User: The target is a bacterial mRNA interferase: MRTSIKQGDIYTSDLGTMEGHEQRGFRPVLIMQNNILNIHLNTIIIAPLTSNLSTKDALTTYFLPKTSHQLQKDSVILLHQIRGIDKTRLRKKIARIGDKEFAHIRKQLSLIFWNI

The starting nanobody, numbered sequentially like the target, is: EVQLVESGGGLVQPGGSLTLSCAASGFTFSDYHMAWYRQAPGKKRELVAGILTFGLTDYMDSVKGRFTISRDNAKNSVYLQMNSLRAEDTAVYYCAASAQDGRQRDYWGQGTLVTVSS

Folding the sequences together gives this model.
């Protein structure tokens, strides 16, 4: 029985094998979708994580140091690759970030959607 | 040139064991999440097991407790130990590396056949 999926959780996932530049394959993802929708929808909005720190300085990314979560390695959240997936692609909950850090991620995400 | 080369497949009886190996070259192996997928005839390819760069593992439910994925960054290799094999484990098994930036695609091996039959 899978526990309820919560915003701020990090799951392993199977994002598929499609061609292109999108992040795919087996990788961790951050749950971006709010918890009301997490209960009611069969799909879920996620942002993929990468261990490739060369992308940490872009406006489209958020650096997630290992000290801020249960993962044992620094990660970068790829906010420009946020997307909806079927919940069945989520595998195992492996970590969770706190509400304060998620608020910083929301702030960074707004930079992608708004012209300044 | 990126290469993923699987080995260790073969014919095995139900209840038997087999170890798959995947040797990688042409990229910085320690930076890639690795996985084993499988595809049986007439079925969709499915994730069997995955291992993150720092060693955290995940398994499909039907293989949990029977299969073990591991990696050796010094040898640029990922392994799948398969125990208590069943007929439904018969498939071509593929090693895969997940792309770490948007300029690259996922890498796949050519596959190794595992047949579980009495």
């Amino acid at each position: 029985m899978r526990t309820s999926i919560k915003q701020g959780d990090i799951y392993t996932s199977d994002l598929g094998t499609m061609e292109g530049h999108e992040q795919r394959g087996f990788r961790p993802v951050l749950i971006m979708q709010n918890n009301i929708l997490n209960i009611h929808l069969n799909t879920i909005i996620i942002a993929p994580l990468t261990s490739n720190l060369s992308t940490k300085d872009a406006l489209t990314t958020y650096f997630l140091p290992k000290t801020s979560h249960q993962l044992q390695k620094d990660s970068v959240i790829l906010l420009h690759q946020i997307r909806g997936i079927d919940k069945t692609r989520l595998r195992k909950k492996i970590a969770r970030i706190g509400d304060k850090e998620f608020a910083h991620i929301r702030k960074q995400l707004s930079l992608i959607f708004w012209n300044i | 040139e990126v290469q993923l080369v699987e080995s260790g497949g073969g014919l095995v009886q139900p209840g038997g064991s087999l170890t798959l190996s995947c040797a990688a070259s042409g990229f910085t192996f320690s930076d890639y999440h690795m996985a084993w997928y499988r595809q049986a005839p007439g079925k969709k390819r499915e994730l069997v097991a995955g291992i993150l760069t720092f060693g955290l593992t995940d398994y499909m439910d039907s293989v949990k407790g029977r299969f073990t994925i591991s990696r050796d960054n010094a040898k640029n290799s990922v392994y799948l130990q398969m125990n208590s094999l069943r007929a439904e484990d018969t498939a071509v098994y593929y090693c895969a590396a997940s792309a770490q930036d948007g300029r690259q695609r996922d890498y796949w091996g050519q596959g190794t056949l595992v047949t579980v039959s009495s």

Expert: All structures and effects here come from comparing computer predictions of the interface, not from measurement.

User: What does L52F/S98I do, in the nanobody's CDR2 and CDR3?

Expert: It is predicted to impair binding greatly. In the starting design, Leu52 rests against target Phe26, and Ser98 hydrogen-bonds to that residue's backbone. The candidate has no reliable binding position. Both replacements are bulkier and isoleucine lacks a hydroxyl, so crowding or a lost bond could be responsible.

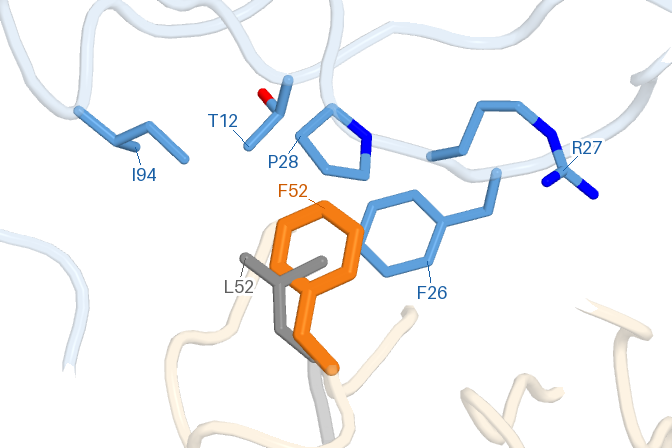
L52F beside target Phe26 and Pro28, with the old side chain gray, the new one orange and target residues blue. Throughout, dashed lines are the polar contacts of just the one model drawn; only those that persist from model to model count as bonds in the text.

User: What about L56E/D106Q?

Expert: This candidate is predicted to bind more tightly and becomes the running best. In CDR2, Glu56 gives up leucine's contact with target Ile94. In CDR3, Gln106 lies against target Gly25, whereas aspartate bonds to that backbone and touches target Arg24. Nearby, binder Gln104 gains a backbone hydrogen bond with Arg24, so the benefit may come from the loop settling differently.

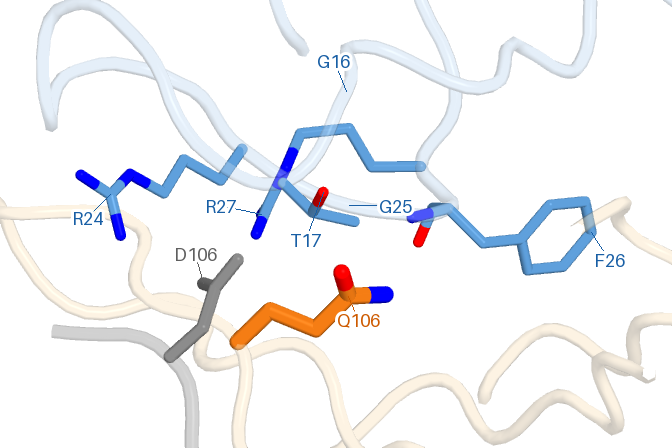
D106Q near target Arg24 and Gly25.

User: And H33N/E56L/Q100I/Q106N?

Expert: Predicted binding is about the same, so the running best stays. In CDR1, Asn33 trades histidine's contacts with target Arg27 and Pro28 for a hydrogen bond to the target's Phe26 backbone. Leu56 regains target Ile94, while Asn106 only grazes the surface. Ile100 keeps the backbone bond to target Thr50 but loses glutamine's bonds to target Ser51. Gains and losses may cancel.

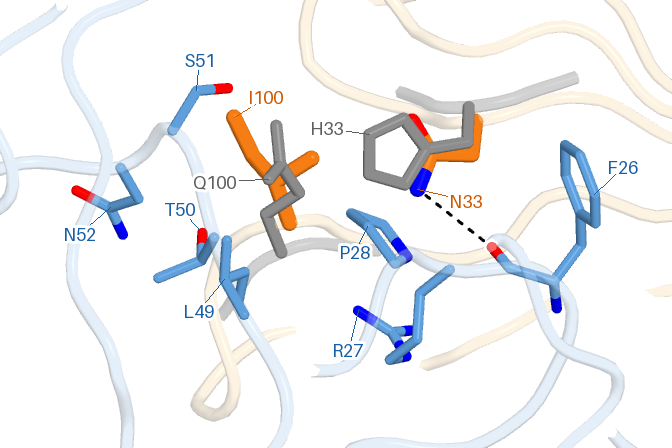
Q100I and H33N with target Phe26, Arg27, Thr50 and Ser51.

User: How does S98V/Q100R fare in CDR3?

Expert: It is predicted to bind far more weakly. Val98 touches target Gly25 but loses serine's bond to the target's Phe26 backbone. Arg100 still bonds to target Thr50 and Ser51, yet brings a positive charge near target Lys73. The missing bond and the repulsion could both contribute.

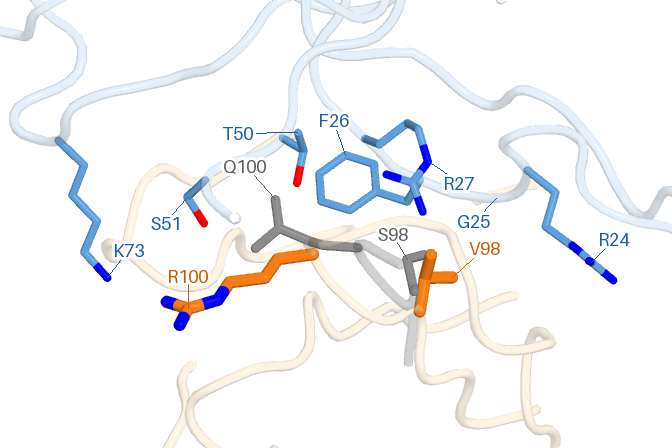
Q100R and S98V with target Gly25, Phe26, Ser51 and Lys73.

User: What happens with A35V/G50I/F54G/Q106R?

Expert: These mutations are predicted to impair binding severely, leaving no dependable arrangement. Binder Ala35 and Gly50 sit by target Phe26, where branched side chains may not fit well. Gly54 also removes the ring that lies against target Leu71 and Lys73.

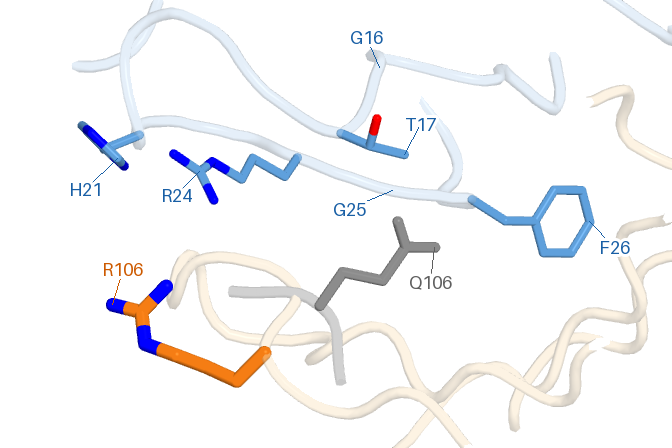
Q106R near target Arg24 and Gly25, with the variant laid onto the earlier design's pose.

User: And L52F/D58E/G102P/Q104G?

Expert: The candidate is predicted to bind much more weakly and cannot be placed with confidence. It alters Leu52 and Asp58, both against target Phe26, and strips away the Gln104 side chain that bonds to target Arg27. Proline may also distort the binder backbone where Gly102 bonds to target Gln81.

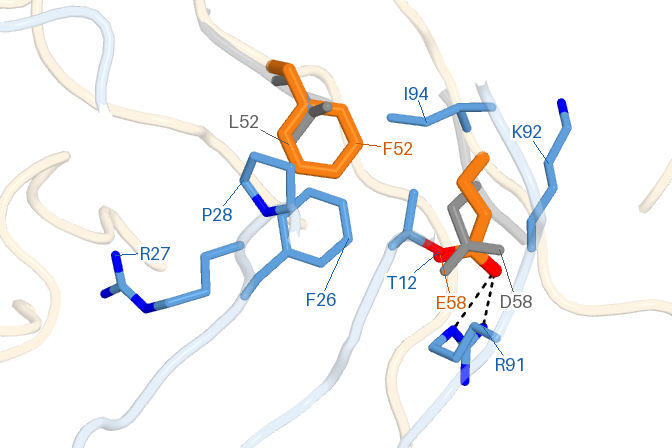
D58E and L52F around target Thr12, Phe26 and Arg91.

User: What does D58E/G102S do?

Expert: It is predicted to impair binding. Glu58 keeps the salt bridge to target Arg91 but no longer touches target Thr12, and Ser102 keeps the backbone bond to target Gln81. Binder Leu47 and Gln104 lose backbone bonds to the target, suggesting that even conservative mutations can shift the fit.

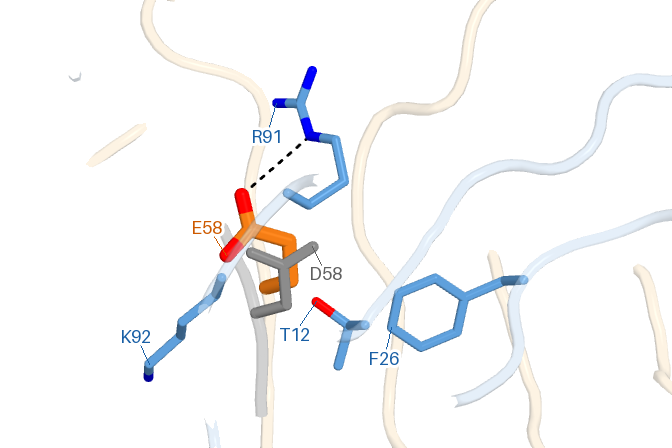
D58E beside target Thr12, Phe26 and Arg91.

User: How about L52V/E56Q, both in CDR2?

Expert: Predicted binding is essentially unchanged, and neither mutation is kept. The shorter Val52 holds target Phe26 and Pro28 but loses Thr12. Unlike the unengaged glutamate, Gln56 reaches target Ile94 and bonds to the target's Gln70 backbone, possibly compensating.

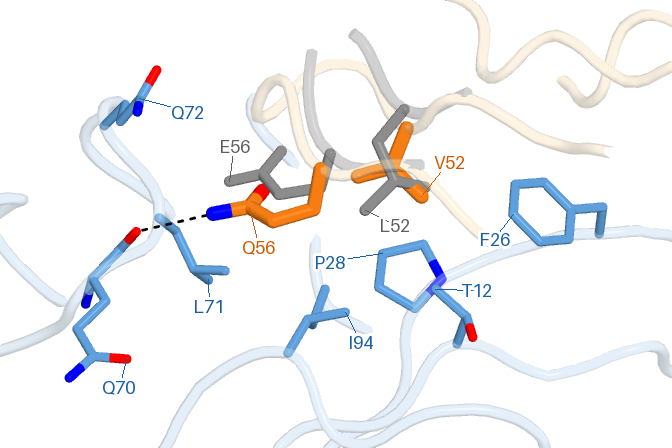
L52V and E56Q with target Phe26, Pro28, Gln70 and Ile94.

User: And A35L/Q106L?

Expert: This pair is predicted to impair binding sharply, and no credible complex emerges. Binder Ala35 fits against target Phe26, and Gln106 against target Gly25. Leucine may be too large at 35, though the effects cannot be separated.

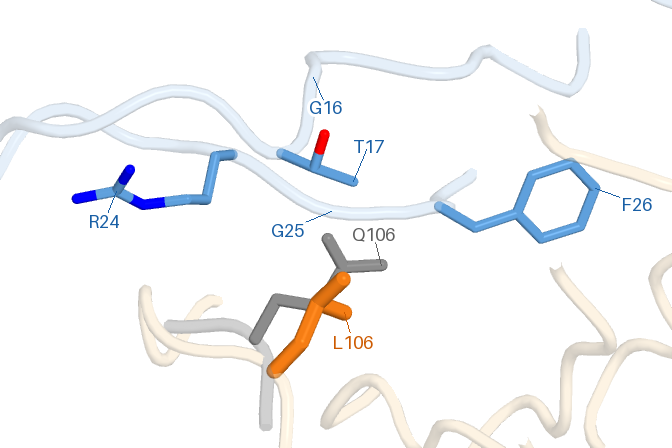
Q106L near target Thr17, Arg24 and Gly25.

User: What about F54W/G102L?

Expert: It is predicted to improve binding and becomes the running best. The larger Trp54 ring retains target Leu71 and Lys73 and adds Gln72. Leu102 preserves the backbone bond to target Gln81 while its side chain reaches target Thr55. Either could help by burying more surface.

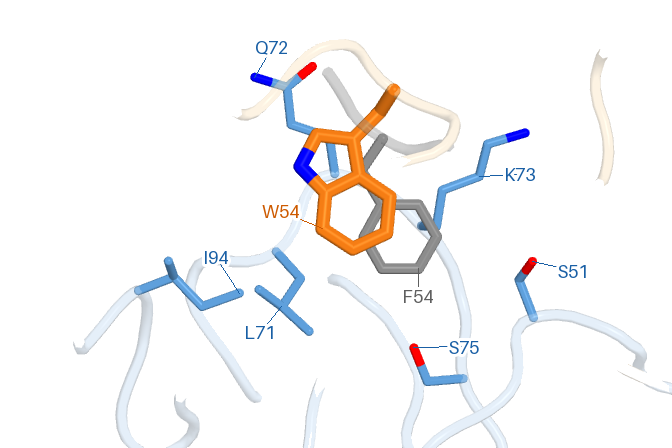
F54W beside target Leu71, Gln72 and Lys73.

User: How does W54I/S98E compare?

Expert: It is predicted to bind far more weakly. Ile54 loses tryptophan's contact with target Gln72. Glu98 still bonds to the target's Phe26 backbone but now presses against Gly25 and Phe26 there. Its bulk may displace neighbours, since binder Ala35 leaves Phe26 and framework Tyr37 loses its hydrogen bond to target Asp14.

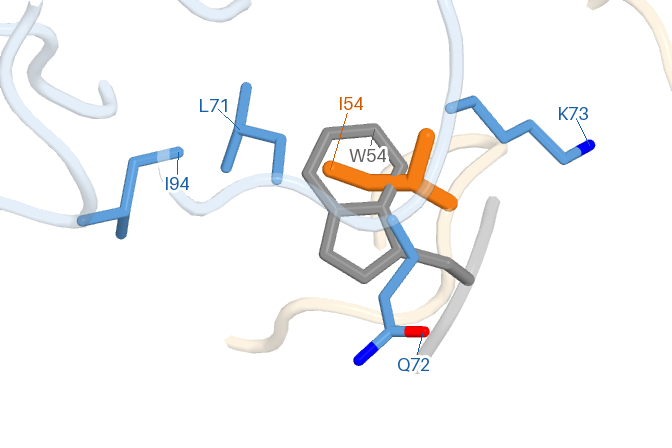
W54I with target Leu71, Gln72 and Lys73.

User: And G50V/Q104T?

Expert: Together they are predicted to impair binding greatly. Val50 meets target Phe26 more fully than glycine does, but Thr104 merely brushes target Gln23. It seems too short to replace glutamine, which bonds to target Arg24 and Arg27 and reaches Pro48 and Leu78.

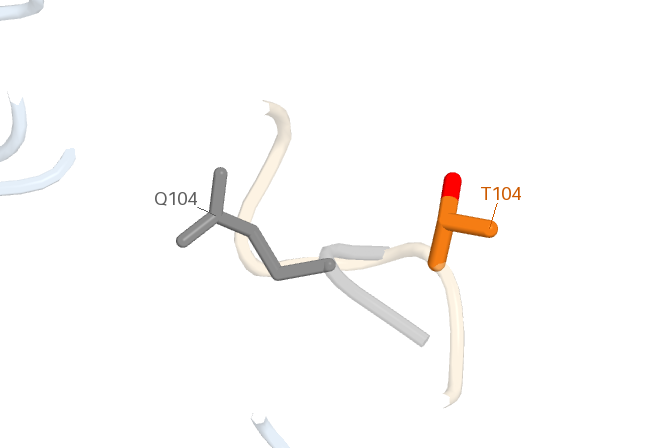
Q104T, with the old binder laid onto the new pose and no target residue close enough to draw.

User: What does W54H/Y59S do in CDR2?

Expert: The candidate is predicted to bind more weakly. The smaller, more polar His54 loses target Leu71, which may cost hydrophobic contact. Ser59 keeps tyrosine's backbone bond to target Arg91, although binder Leu47 loses its own.

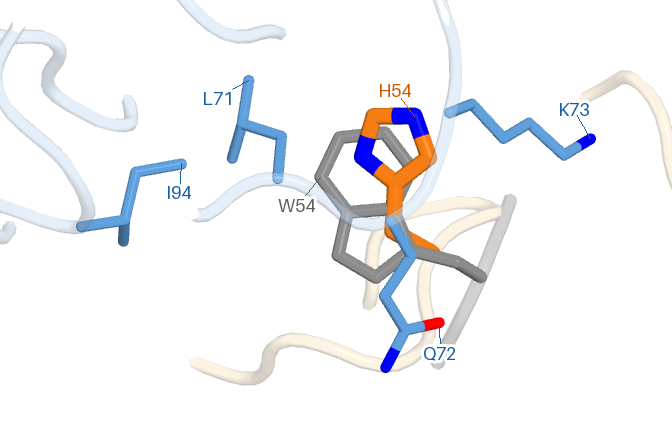
W54H near target Leu71, Gln72 and Lys73.

User: And A35L/S98N/D101E/R105L?

Expert: This set is predicted to impair binding severely, with no trustworthy placement. Binder Asp101 and Arg105 hardly engage the target, so suspicion falls more on enlarging Ala35 and Ser98, both next to target Phe26.

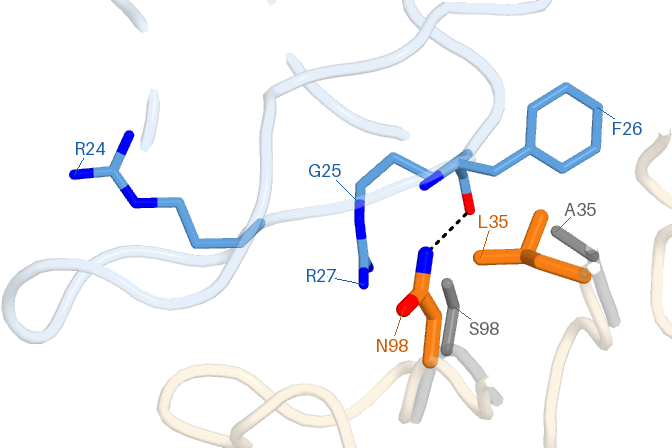
S98N and A35L around target Gly25, Phe26 and Arg27.

User: What happens with A35V/D58Q?

Expert: It is predicted to bind more weakly. Val35 still touches target Phe26. Neutral Gln58 loses both that contact and aspartate's salt bridge to target Arg91, a plausible cause of the decline.

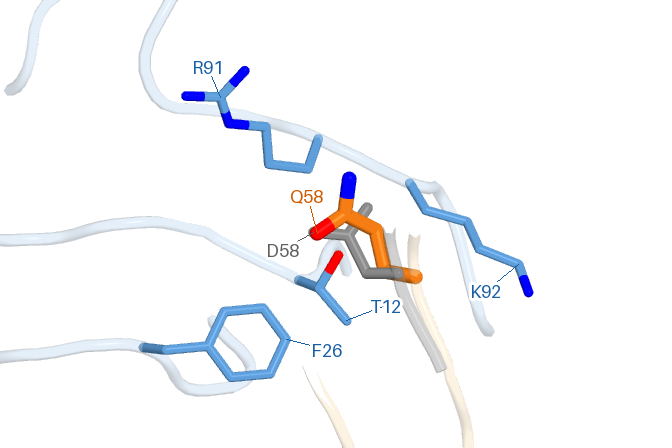
D58Q beside target Phe26, Arg91 and Lys92.

User: How about D58L/Q106N?

Expert: The pair is predicted to impair binding heavily, and the nanobody's position becomes uncertain. Leu58 cannot form the salt bridge to target Arg91, and Asn106 shortens the side chain lying on target Gly25. Q106N also appears in an earlier candidate with unchanged predicted binding, making D58L the likelier cause.

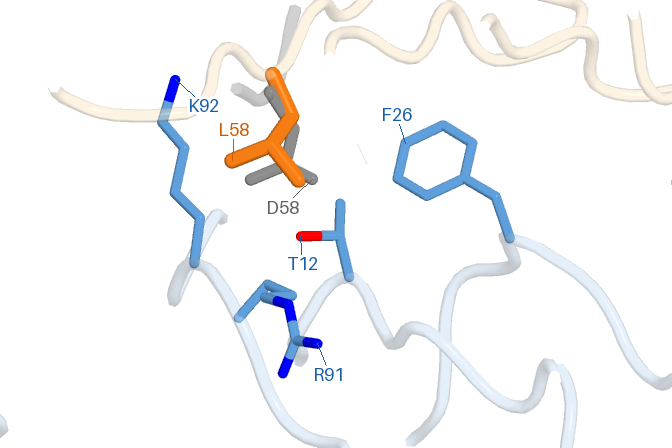
D58L with target Thr12, Phe26 and Arg91.

User: And G50M/L52Q/D58Q/Y59W, all in CDR2?

Expert: This candidate is predicted to bind much more weakly, without a convincing docked structure. It adds bulk at binder position 50 beside target Phe26, makes the hydrophobic contact at 52 polar, and removes the charge facing target Arg91. Any of these, or the larger Trp59, could contribute.

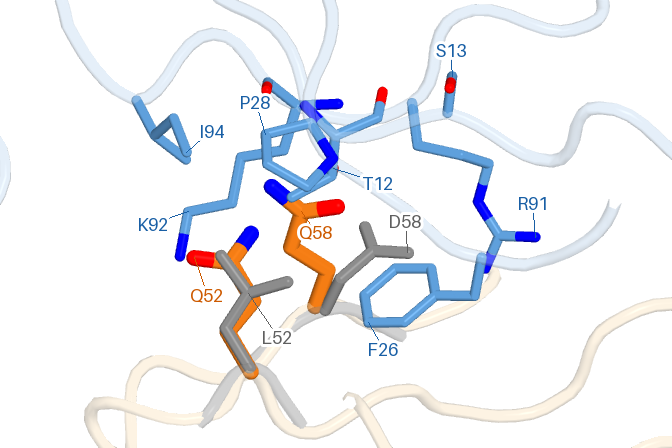
D58Q and L52Q near target Phe26 and Arg91, with the variant laid onto the earlier design's pose.

User: What about W54F/E56N/R103S/Q104W?

Expert: It is predicted to improve binding and becomes the running best. Trp104 gives up glutamine's hydrogen bonds but lies against target Gln23, Arg24, Arg27, Pro48 and Leu78, and newly reaches Glu22 and Gln81. Phe54 exchanges target Gln72 for Ser51 and Ser75. Asn56 touches target Ile94 but lacks the salt bridge that Glu56 makes to target Lys92 in the preceding best. Ser103, replacing an unengaged arginine, only skims target Arg24. The broad tryptophan ring may explain the gain, but no candidate isolates it.

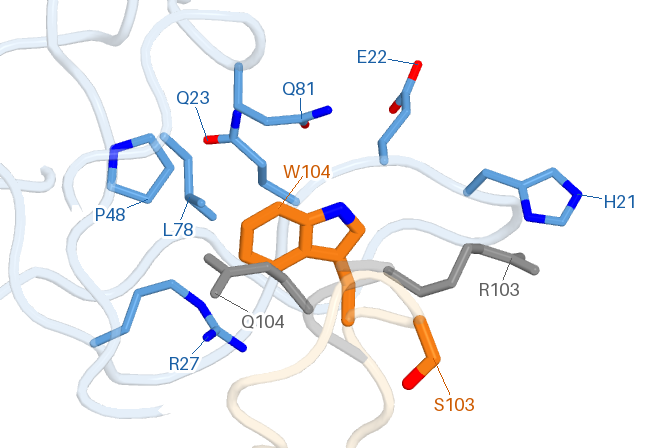
Q104W and R103S with target Gln23, Arg27, Pro48, Leu78 and Gln81.

User: And L52V/A99D?

Expert: It is predicted to bind more weakly. In CDR3, Asp99 keeps alanine's backbone bond to target Arg27 and adds a salt bridge. However, Val52 loses target Thr12 and Arg27, and binder Gln100 loses a hydrogen bond to target Thr50. The new charge pair apparently does not offset a looser fit.

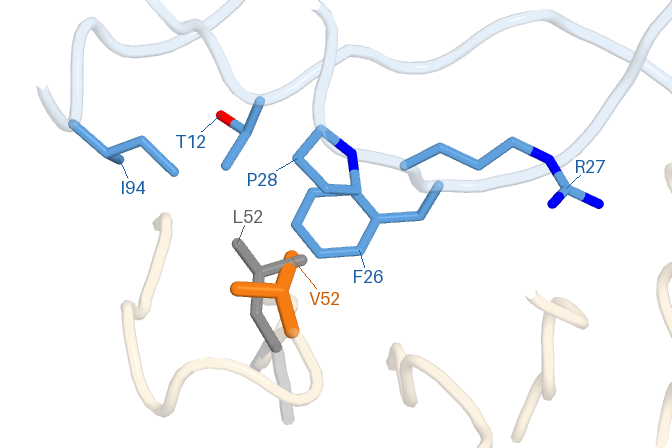
L52V beside target Thr12, Phe26, Arg27 and Pro28.

User: Which design is best overall, and what does this target want from a binder?

Expert: The best carries L56N/G102L/R103S/Q104W/D106Q and is predicted to bind far more tightly than the start, with a confidently modelled interface: EVQLVESGGGLVQPGGSLTLSCAASGFTFSDYHMAWYRQAPGKKRELVAGILTFGNTDYMDSVKGRFTISRDNAKNSVYLQMNSLRAEDTAVYYCAASAQDLSWRQYWGQGTLVTVSS

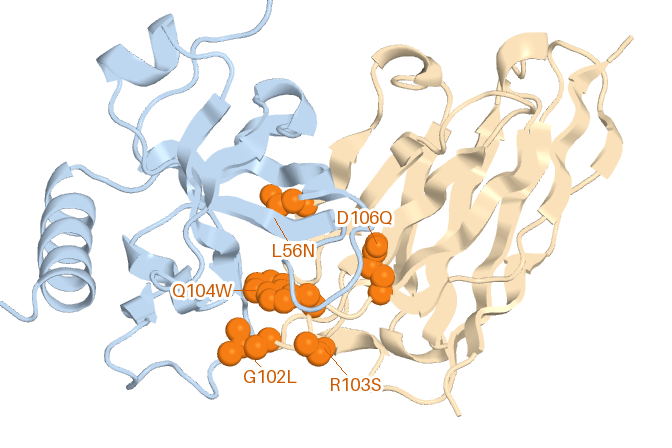
The final complex, with the target pale blue, the binder pale orange and side chains that differ from the start as orange spheres.

Because every candidate combines mutations, preferences at single positions are inferences. The predictions favor a close fit around target Phe26: small Ala35 and Gly50, aliphatic Leu47 and Leu52, and a compact Ser98 bonding to its backbone. Alongside, they favor the short, acidic Asp58 against target Arg91 and Thr12, while framework Tyr37 bonds to target Asp14.

They also favor aromatic rings, with phenylalanine or tryptophan at binder position 54 against target Leu71 and Lys73, and tryptophan at 104 across target Arg27, Pro48 and Leu78. Neutral, polar Gln100 suits target Thr50 and Ser51, while binder position 56 tolerates varied side chains.

The predictions argue against enlarging binder positions 35, 50 or 98, replacing Asp58, putting phenylalanine or glutamine at 52, shrinking 54 below phenylalanine or 104 below glutamine, and bringing a positive charge near target Lys73.